# Fitting a minibinder to an acidic, partly hydrophobic helical surface

How do you cover hydrophobic side chains when they sit among carboxylates? That is the problem this site poses, on a carboxymuconolactone decarboxylase family protein from Gammaproteobacteria. Its helices and loops mix leucine, methionine and aromatic rings with acidic groups that are costly to bury without a partner.

The target sequence: MTQTEHLQLINEFETHYGYDSQYMRDLLKTSPSGYQKFSDMLPLARHNELLDAESYWVSKFAAMKVQDCGECLQLNVKMALESDIDTEIVVAAVKDPDSLSNDLRDLYDYSTSIAKNEASDNALTDRMKARFSKGQLLEIGLSVSTAALFPTIKRALGITKSCSIIDISI

The starting 78-residue minibinder: SPEEVIERLRRLKREAEERAAEGLNPPRNRRRARFAQALIDLVEAGVDLPEARRLAIELLGPETDFMLSSEIFQEVFN

Co-folded model of the target and the binder:
Amino acid sequence: MTQTEHLQLINEFETHYGYDSQYMRDLLKTSPSGYQKFSDMLPLARHNELLDAESYWVSKFAAMKVQDCGECLQLNVKMALESDIDTEIVVAAVKDPDSLSNDLRDLYDYSTSIAKNEASDNALTDRMKARFSKGQLLEIGLSVSTAALFPTIKRALGITKSCSIIDISI
Amino acid sequence: SPEEVIERLRRLKREAEERAAEGLNPPRNRRRARFAQALIDLVEAGVDLPEARRLAIELLGPETDFMLSSEIFQEVFN
């Protein structure tokens, strides 16, 4: 893809989600080859073939909340609402995790522990391994790890705002 | 060329249909196949690929995942 084609996709993404994408344009200008690799991380972050939509997004939101980037969380809410997930699950994962079903709360807690690099309870880990295939656990890992990718770049640039400052609209 | 774009889109559509039939995220793969078909129709009608993507997003409306449209566009250029 040309630099002009990349710029056009960045501008359309920014317009569609209302998400400040200037750092993406800055990366493209600084390193076109680095931006090409970065652009492949967007579909990696959305890789979801074995997980159901609820499990994918609950794991993503748990990890996104650890990252404490309010604009990043708002972006992912908009993406989730374009997918096959009930709005009530999005509201619960983002604003009221205690209202999640027991299975989704387990996944929320497990994903939070992974994102924080904290030891999970052995019983919780055993329930996750009993419920999910290795392929599904790999997709949870991709969901959680890629939740950190974009906020971490933005923190290196000093351009994140805490979730406590940003009022998440659903 | 338009013919090369259409052939890549037909391959993407077939692959999405096959993955849906295999039970791999069937709703998302069916949306991928529908979006690929909308692009085929527009490119066959002489619309260039960037404009075809914008028109297909508008035509399919709520059935379109915006990120999916970008993924398909990038795959055609790879």
């Amino acid at each position: 893809m040309t630099q002009t084609e990349h710029l056009q996709l960045i501008n359309e993404f920014e317009t569609h989600y209302g998400y400040d994408s200037q750092y993406m344009r800055d990366l493209l200008k600084t390193s076109p080859s680095g931006y090409q690799k970065f652009s492949d991380m967007l579909p990696l972050a959305r890789h979801n073939e074995l997980l159901d939509a609820e499990s994918y997004w609950v794991s993503k939101f748990a990890a996104m909340k650890v990252q404490d980037c309010g604009e990043c969380l708002q972006l992912n809410v908009k993406m989730a609402l374009e997918s096959d997930i009930d709005t009530e699950i999005v509201v619960a994962a983002v604003k009221d995790p205690d209202s999640l079903s027991n299975d989704l709360r387990d996944l929320y807690d497990y994903s939070t522990s992974i994102a924080k690099n904290e030891a999970s309870d052995n019983a919780l880990t055993d329930r996750m391994k009993a419920r999910f295939s290795k392929g599904q656990l790999l997709e949870i890992g991709l969901s959680v790890s890629t939740a950190a990718l974009f906020p971490t770049i933005k923190r290196a640039l000093g351009i994140t705002k805490s979730c406590s400052i940003i009022d998440i609209s659903i | 060329s338009p013919e090369e774009v259409i052939e890549r889109l037909r391959r993407l559509k077939r692959e999405a249909e096959e993955r849906a039939a295999e039970g791999l995220n069937p709703p998302r793969n069916r949306r991928r196949a529908r979006f690929a078909q909308a692009l085929i129709d527009l490119v066959e009608a002489g619309v260039d690929l960037p404009e075809a993507r914008r028109l297909a997003i508008e035509l399919l409306g709520p059935e379109t995942d915006f990120m999916l449209s970008s993924e398909i566009f990038q795959e055609v250029f790879n």

Every structure and binding outcome here is computed, and none is measured. Each trial makes substitutions in the template, meaning the best binder so far, and is compared with it.

## 1. R19H and F73M

The predicted outcome for R19H with F73M is a loss. In the template, helix 1's Arg19 forms a salt bridge with target Glu49, and helix 4's Phe73 rests on target Met1 and Leu9. Histidine is shorter and mostly neutral, while methionine trades a rigid ring for a flexible chain. The variant cannot be placed reliably, so neither change can be singled out.

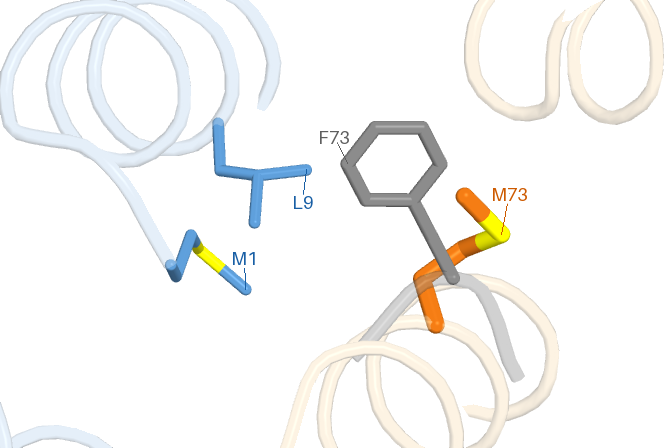
F73M beside target Met1 and Leu9, with the old side chain gray, the new one orange and target residues blue. In every panel, a dashed line is a polar contact in that particular model; the text counts only contacts that most of the models share.

## 2. R54A

The R54A variant is predicted to lose affinity. Arg54, on helix 3, lies against target Glu12 and pairs with its charge, and alanine can do neither job. No dependable binding geometry emerges, which suggests that this arginine helps seat the starting binder.

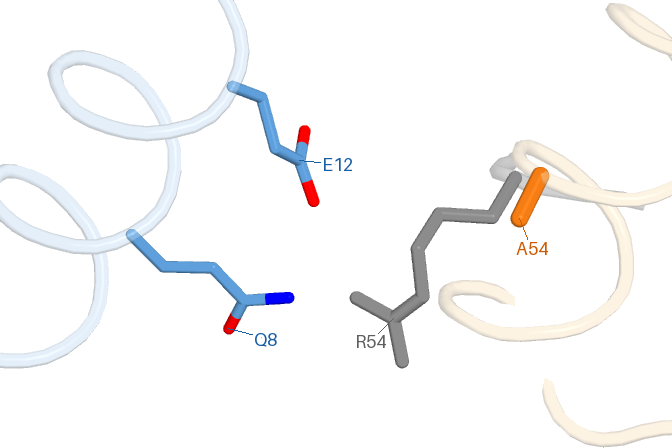
R54A with target Gln8 and Glu12.

## 3. I57F

With I57F, the modelled interaction is strengthened. Ile57 on helix 3 makes no lasting target contact, but phenylalanine reaches target His16, probably because its ring extends farther and offers a flat face. Binder Arg53 also gains packing on target Leu9, while Arg28 and Phe66 lose hydrogen bonds to target Arg46 and Glu82, respectively. This variant becomes the template.

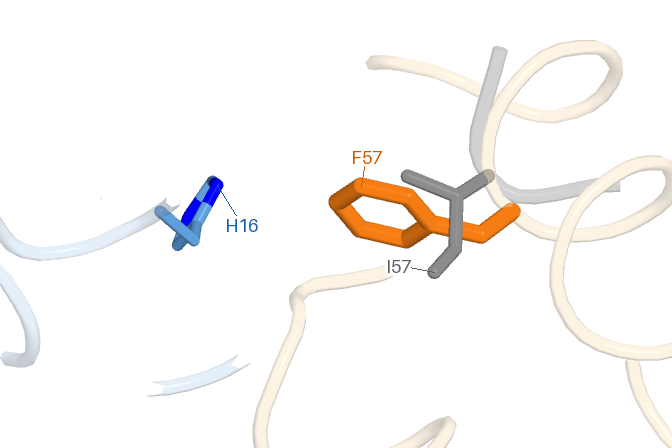
I57F with target His16.

## 4. P50M and Q74R

After P50M and Q74R, the binder is expected to gain affinity. On helix 3, Pro50 only grazes target Gln8, whereas methionine lies across Glu5, Gln8 and Leu9. On helix 4, Gln74 touches target Met1, and arginine adds Leu9. Both longer chains plausibly help cover this hydrophobic patch, though the credit cannot be divided. Both are carried forward.

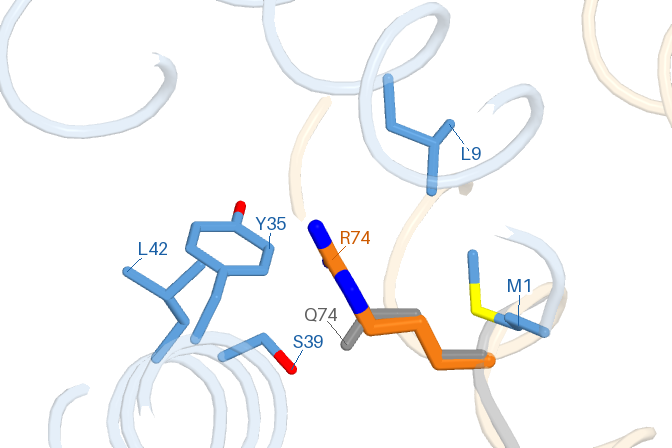
Q74R with target Met1, Leu9, Tyr35, Ser39 and Leu42.

## 5. P2R and L55Q

The P2R and L55Q pair underperforms the template in the prediction. Neither position, on helices 1 and 3, holds a target contact before or after. Elsewhere, binder Arg31 and Arg74 gain hydrogen bonds, while Leu24 and Asn25 lose contacts with target Glu49 and Asp65 stops packing on target Glu82. An indirect effect on the binder's fold is possible, but the contacts don't settle it.

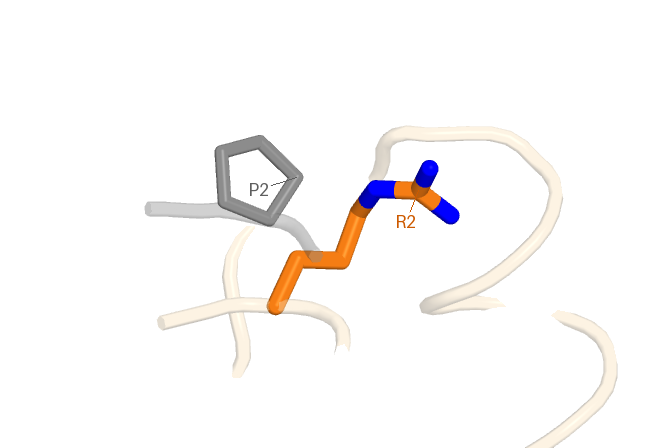
P2R, with no target residue near enough to draw.

## 6. R54F and D65Q

For R54F with D65Q, the computed outcome is a large loss. Phe54 still packs on target Glu12 but cannot form arginine's salt bridge. In the binder's loop, Asp65 sits against target Glu82 despite their like charges, and glutamine gives up that contact. Binder Met67 also leaves target Leu42. Covering a carboxylate with a nonpolar ring may cost more than relieving the repulsion saves.

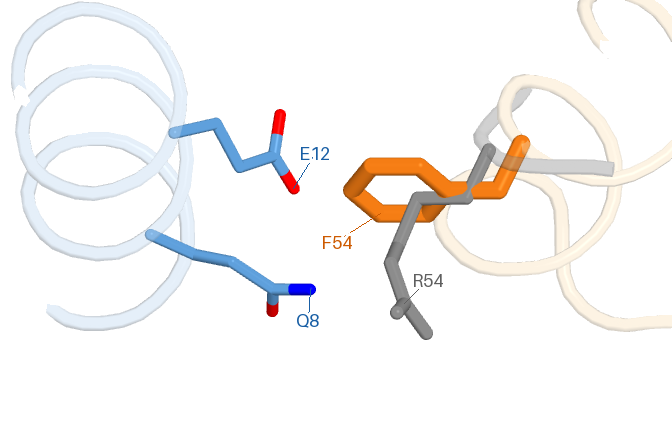
R54F with target Gln8 and Glu12.

## 7. F66E and F77S

The variant carrying F66E and F77S loses a great deal of predicted affinity. On helix 4, Phe66 nestles against target Glu12, Phe13, His16 and Tyr17, and Phe77 touches target Met1. With both rings gone, the binder finds no convincing placement. Glutamate seems poorly suited to an aromatic patch edged by an acid, though the serine may contribute too.

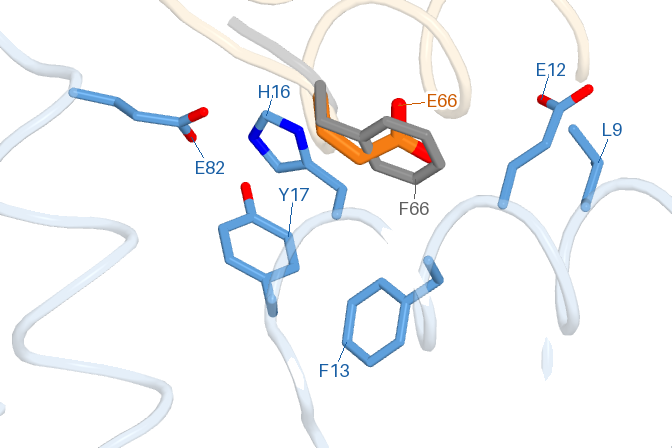
F66E with target Leu9, Glu12, Phe13, His16, Tyr17 and Glu82.

## 8. T64V

In the T64V variant, the predicted interaction is weakened. Loop residue Thr64 just brushes target Glu82, and valine makes no consistent contact. Binder Arg54 also loses its packing and salt bridge with target Glu12. Since valine is nearly threonine's shape, the missing hydroxyl may be what helps organize the loop.

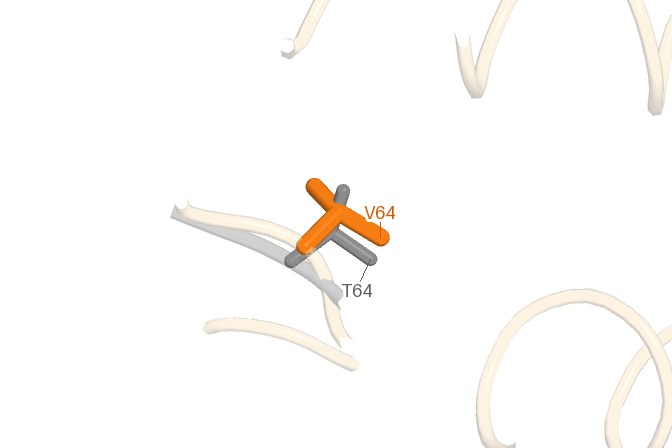
T64V, with no target residue within drawing range.

## 9. M50F and G61P

After M50F and G61P, expect a steep drop in affinity. Phe50 covers the same target residues as methionine (Glu5, Gln8 and Leu9), and loop position 61 stays off the target. Yet binder Arg54 disengages from target Glu12, and Leu24 from target Glu49. Proline may forbid a backbone shape that glycine allows, or the ring may shift helix 3.

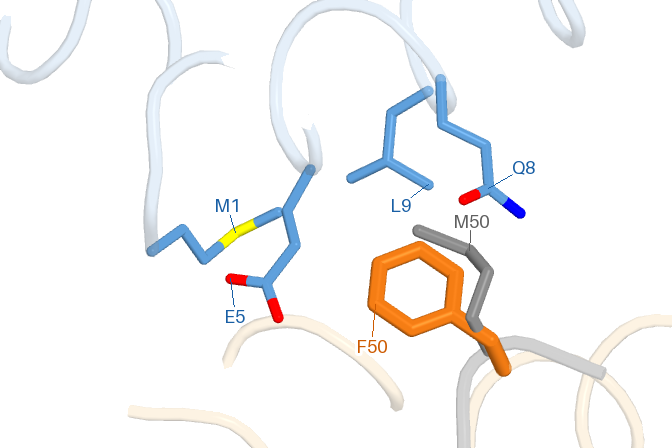
M50F with target Met1, Glu5, Gln8 and Leu9.

## 10. N29A

N29A is predicted to fall short of the template. Asn29, on helix 2, makes only glancing contact with target Glu49, and alanine loses even that. So small a contact change hardly explains the result, though the amide might support the binder's neighboring loop.

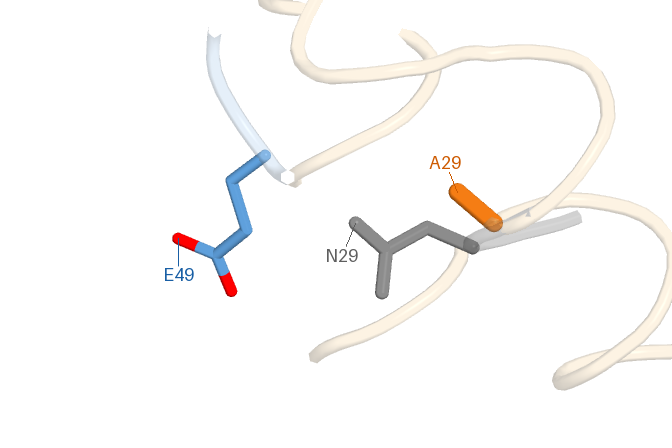
N29A with target Glu49.

## 11. M50E and R74Q

The modelled outcome for M50E with R74Q is a heavy loss. Glu50 gives up methionine's packing and puts a negative charge near target Glu5. Gln74 no longer reaches target Leu9 and merely skims Met1, Ser39 and Pro43. Binder Leu24, Arg53 and Arg54 lose packing too. Charge repulsion and an uncovered hydrophobic patch probably compound each other.

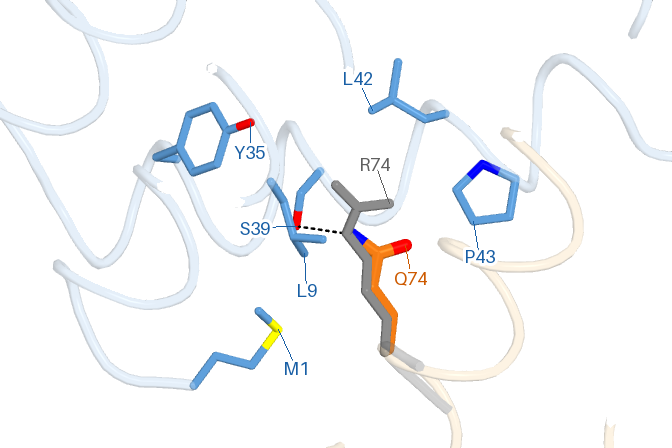
R74Q with target Met1, Leu9, Tyr35, Ser39, Leu42 and Pro43.

## 12. F57V and D65N

The F57V and D65N variant is expected to lose much of its affinity. Valine, like the original isoleucine, fails to reach target His16. Asn65 looks favorable locally, keeping the packing on target Glu82, removing the like charge and hydrogen bonding to its backbone. However, binder Leu24 and Asn25 lose contacts with target Glu49. Given trial 3, the missing ring is a likely contributor.

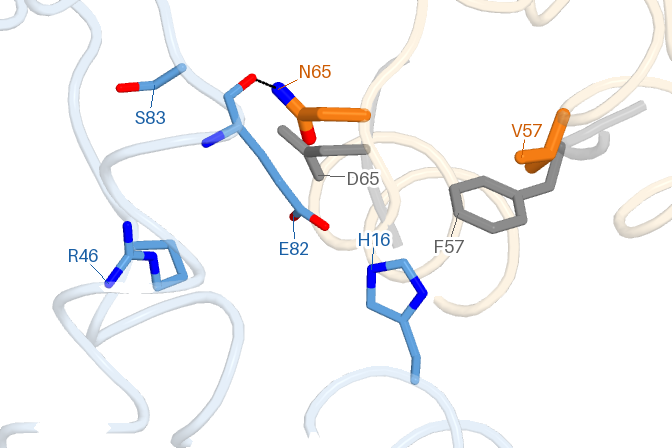
D65N and F57V with target His16, Arg46, Glu82 and Ser83.

## 13. A45S and F77K

With A45S and F77K, the computed interaction is strengthened. Position 45 on helix 2 has no persistent target contact as either residue. Lys77 keeps phenylalanine's packing on target Met1 and adds a salt bridge to target Glu5. A hydrocarbon stem with a positive tip suits that mixed surface, making lysine the likelier cause, although it is not tested alone. Both substitutions join the template.

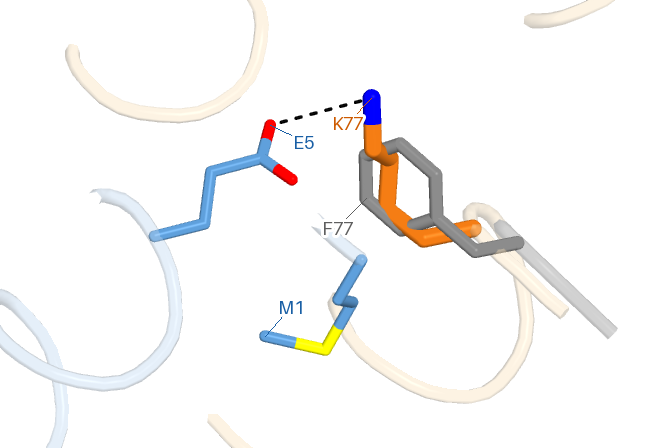
F77K with target Met1 and Glu5.

## 14. F57Y and F73L

After F57Y and F73L, the binder shows a predicted loss in affinity. Tyr57 still packs on target His16. Phe73 spans target Met1, Glu5 and Leu9, but the smaller leucine keeps only Leu9, and neighboring binder Arg74 slips off that residue. Reduced coverage is the simplest reading, though a cost from tyrosine's hydroxyl remains possible.

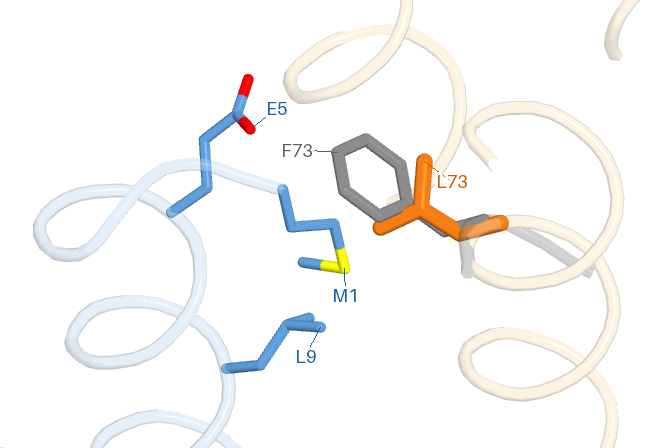
F73L with target Met1, Glu5 and Leu9.

## 15. F66K and E71L

F66K with E71L trails the template badly in the prediction. Lys66 forms a salt bridge with target Glu12 and still touches His16 and Tyr17, but loses Phe13. On helix 4, Leu71 extends glutamate's contact with target Pro43 to Leu42 and Arg46. Binder Met67 repositions, and Asn25 loses its hold on target Glu49. The new contacts apparently cannot replace a ring fitted among the target's aromatics.

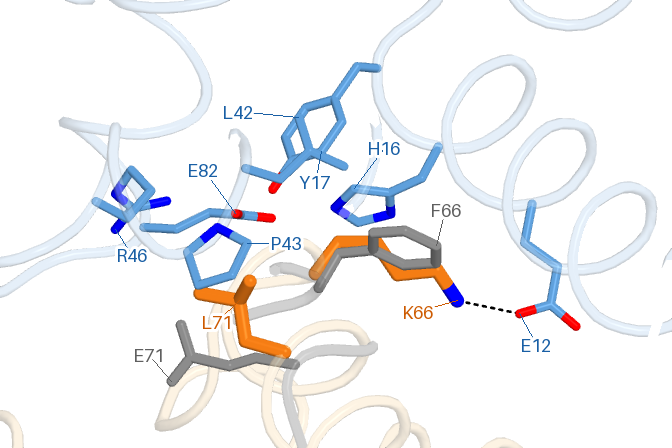
F66K and E71L with target Glu12, His16, Tyr17, Leu42, Pro43, Arg46 and Glu82.

## 16. M50G and R74F

For M50G with R74F, the predicted outcome is a major loss. Gly50 has no side chain to cover target Glu5, Gln8 and Leu9, and may loosen helix 3. Phe74 retains arginine's packing on target Met1 and Leu9 but lacks its charge. Binder Phe73 also loses target Glu5. The vacancy at 50 is the more visible suspect.

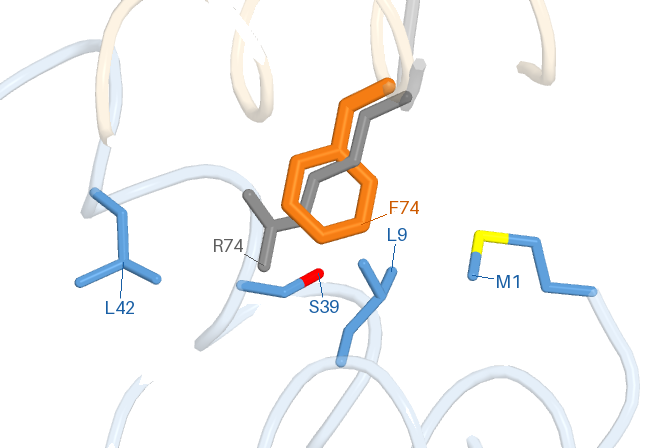
R74F with target Met1, Leu9, Ser39 and Leu42.

## 17. R31K

The R31K variant roughly keeps its predicted affinity. On helix 2, lysine preserves arginine's salt bridge with target Asp84, suggesting that either positive group serves. Binder Asp65 loses its salt bridge to target Arg46 without evident cost. The template keeps Arg31.

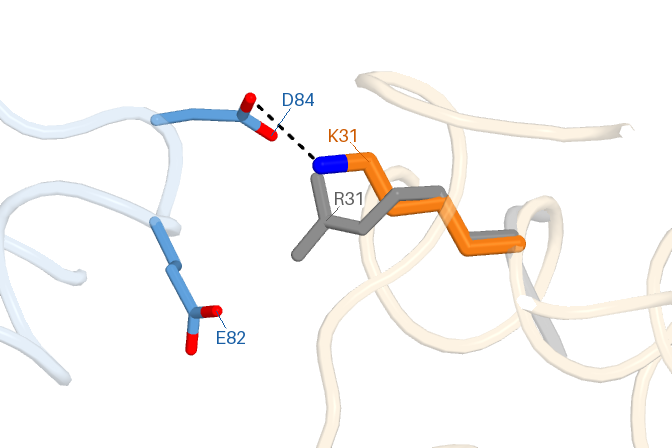
R31K with target Glu82 and Asp84.

## 18. R31K and S69T

With R31K and S69T, the modelled interaction is essentially preserved. Lys31 again pairs with target Asp84 and now hydrogen bonds to the backbone of target Glu82. Position 69 on helix 4 stays out of contact. Binder Arg74 gains packing on target Ser39, while Asp65 loses its packing on target Glu82. These shifts bring no clear advantage, so the template stands.

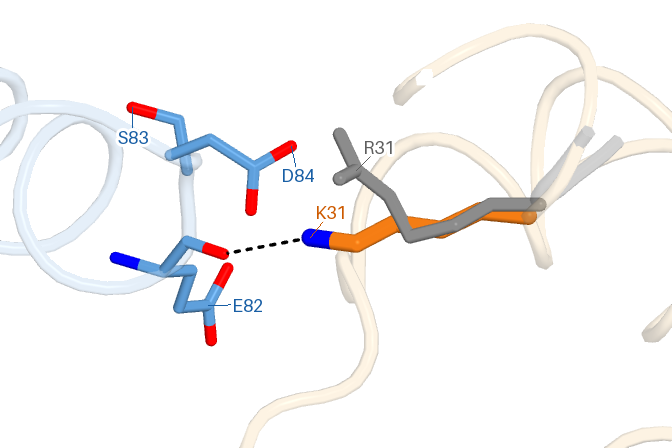
R31K with target Glu82, Ser83 and Asp84.

## What this target wants from a binder

The best design comes from trial 13 and carries A45S, P50M, I57F, Q74R and F77K. It is predicted to bind far better than the starting design, with a confidently modelled interface.

Its sequence: SPEEVIERLRRLKREAEERAAEGLNPPRNRRRARFAQALIDLVESGVDLMEARRLAFELLGPETDFMLSSEIFREVKN

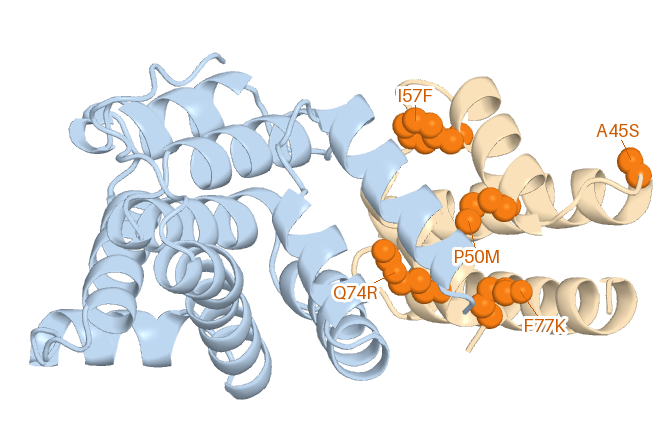
The final complex, with the target pale blue, the binder pale orange and side chains that differ from the start as orange spheres.

The predictions favor an aromatic center, with binder Phe66 against target Phe13, His16 and Tyr17, Met67 alongside, and Phe57 reaching His16. They also favor broad coverage around target Met1 and Leu9, supplied by binder Met50, Phe73 and the stems of Arg53, Arg74 and Lys77. Of these positions, only 57 is tested alone, so the other preferences are less certain.

Near the target's acids, the predictions favor long, positive side chains. Binder Lys77 meets Glu5, Arg53 and Arg54 meet Glu12, Arg19 meets Glu49, and either arginine or lysine at 31 meets Asp84. Binder Asn25 adds hydrogen bonds to the backbone of target Asn48 and Glu49.

On this evidence, avoid charge at binder position 66, an acid or glycine at 50, smaller side chains at 57 and 73, and removing Arg54. Be careful with Asn29 and Thr64 too, since replacing either weakens predicted binding although they scarcely touch the target.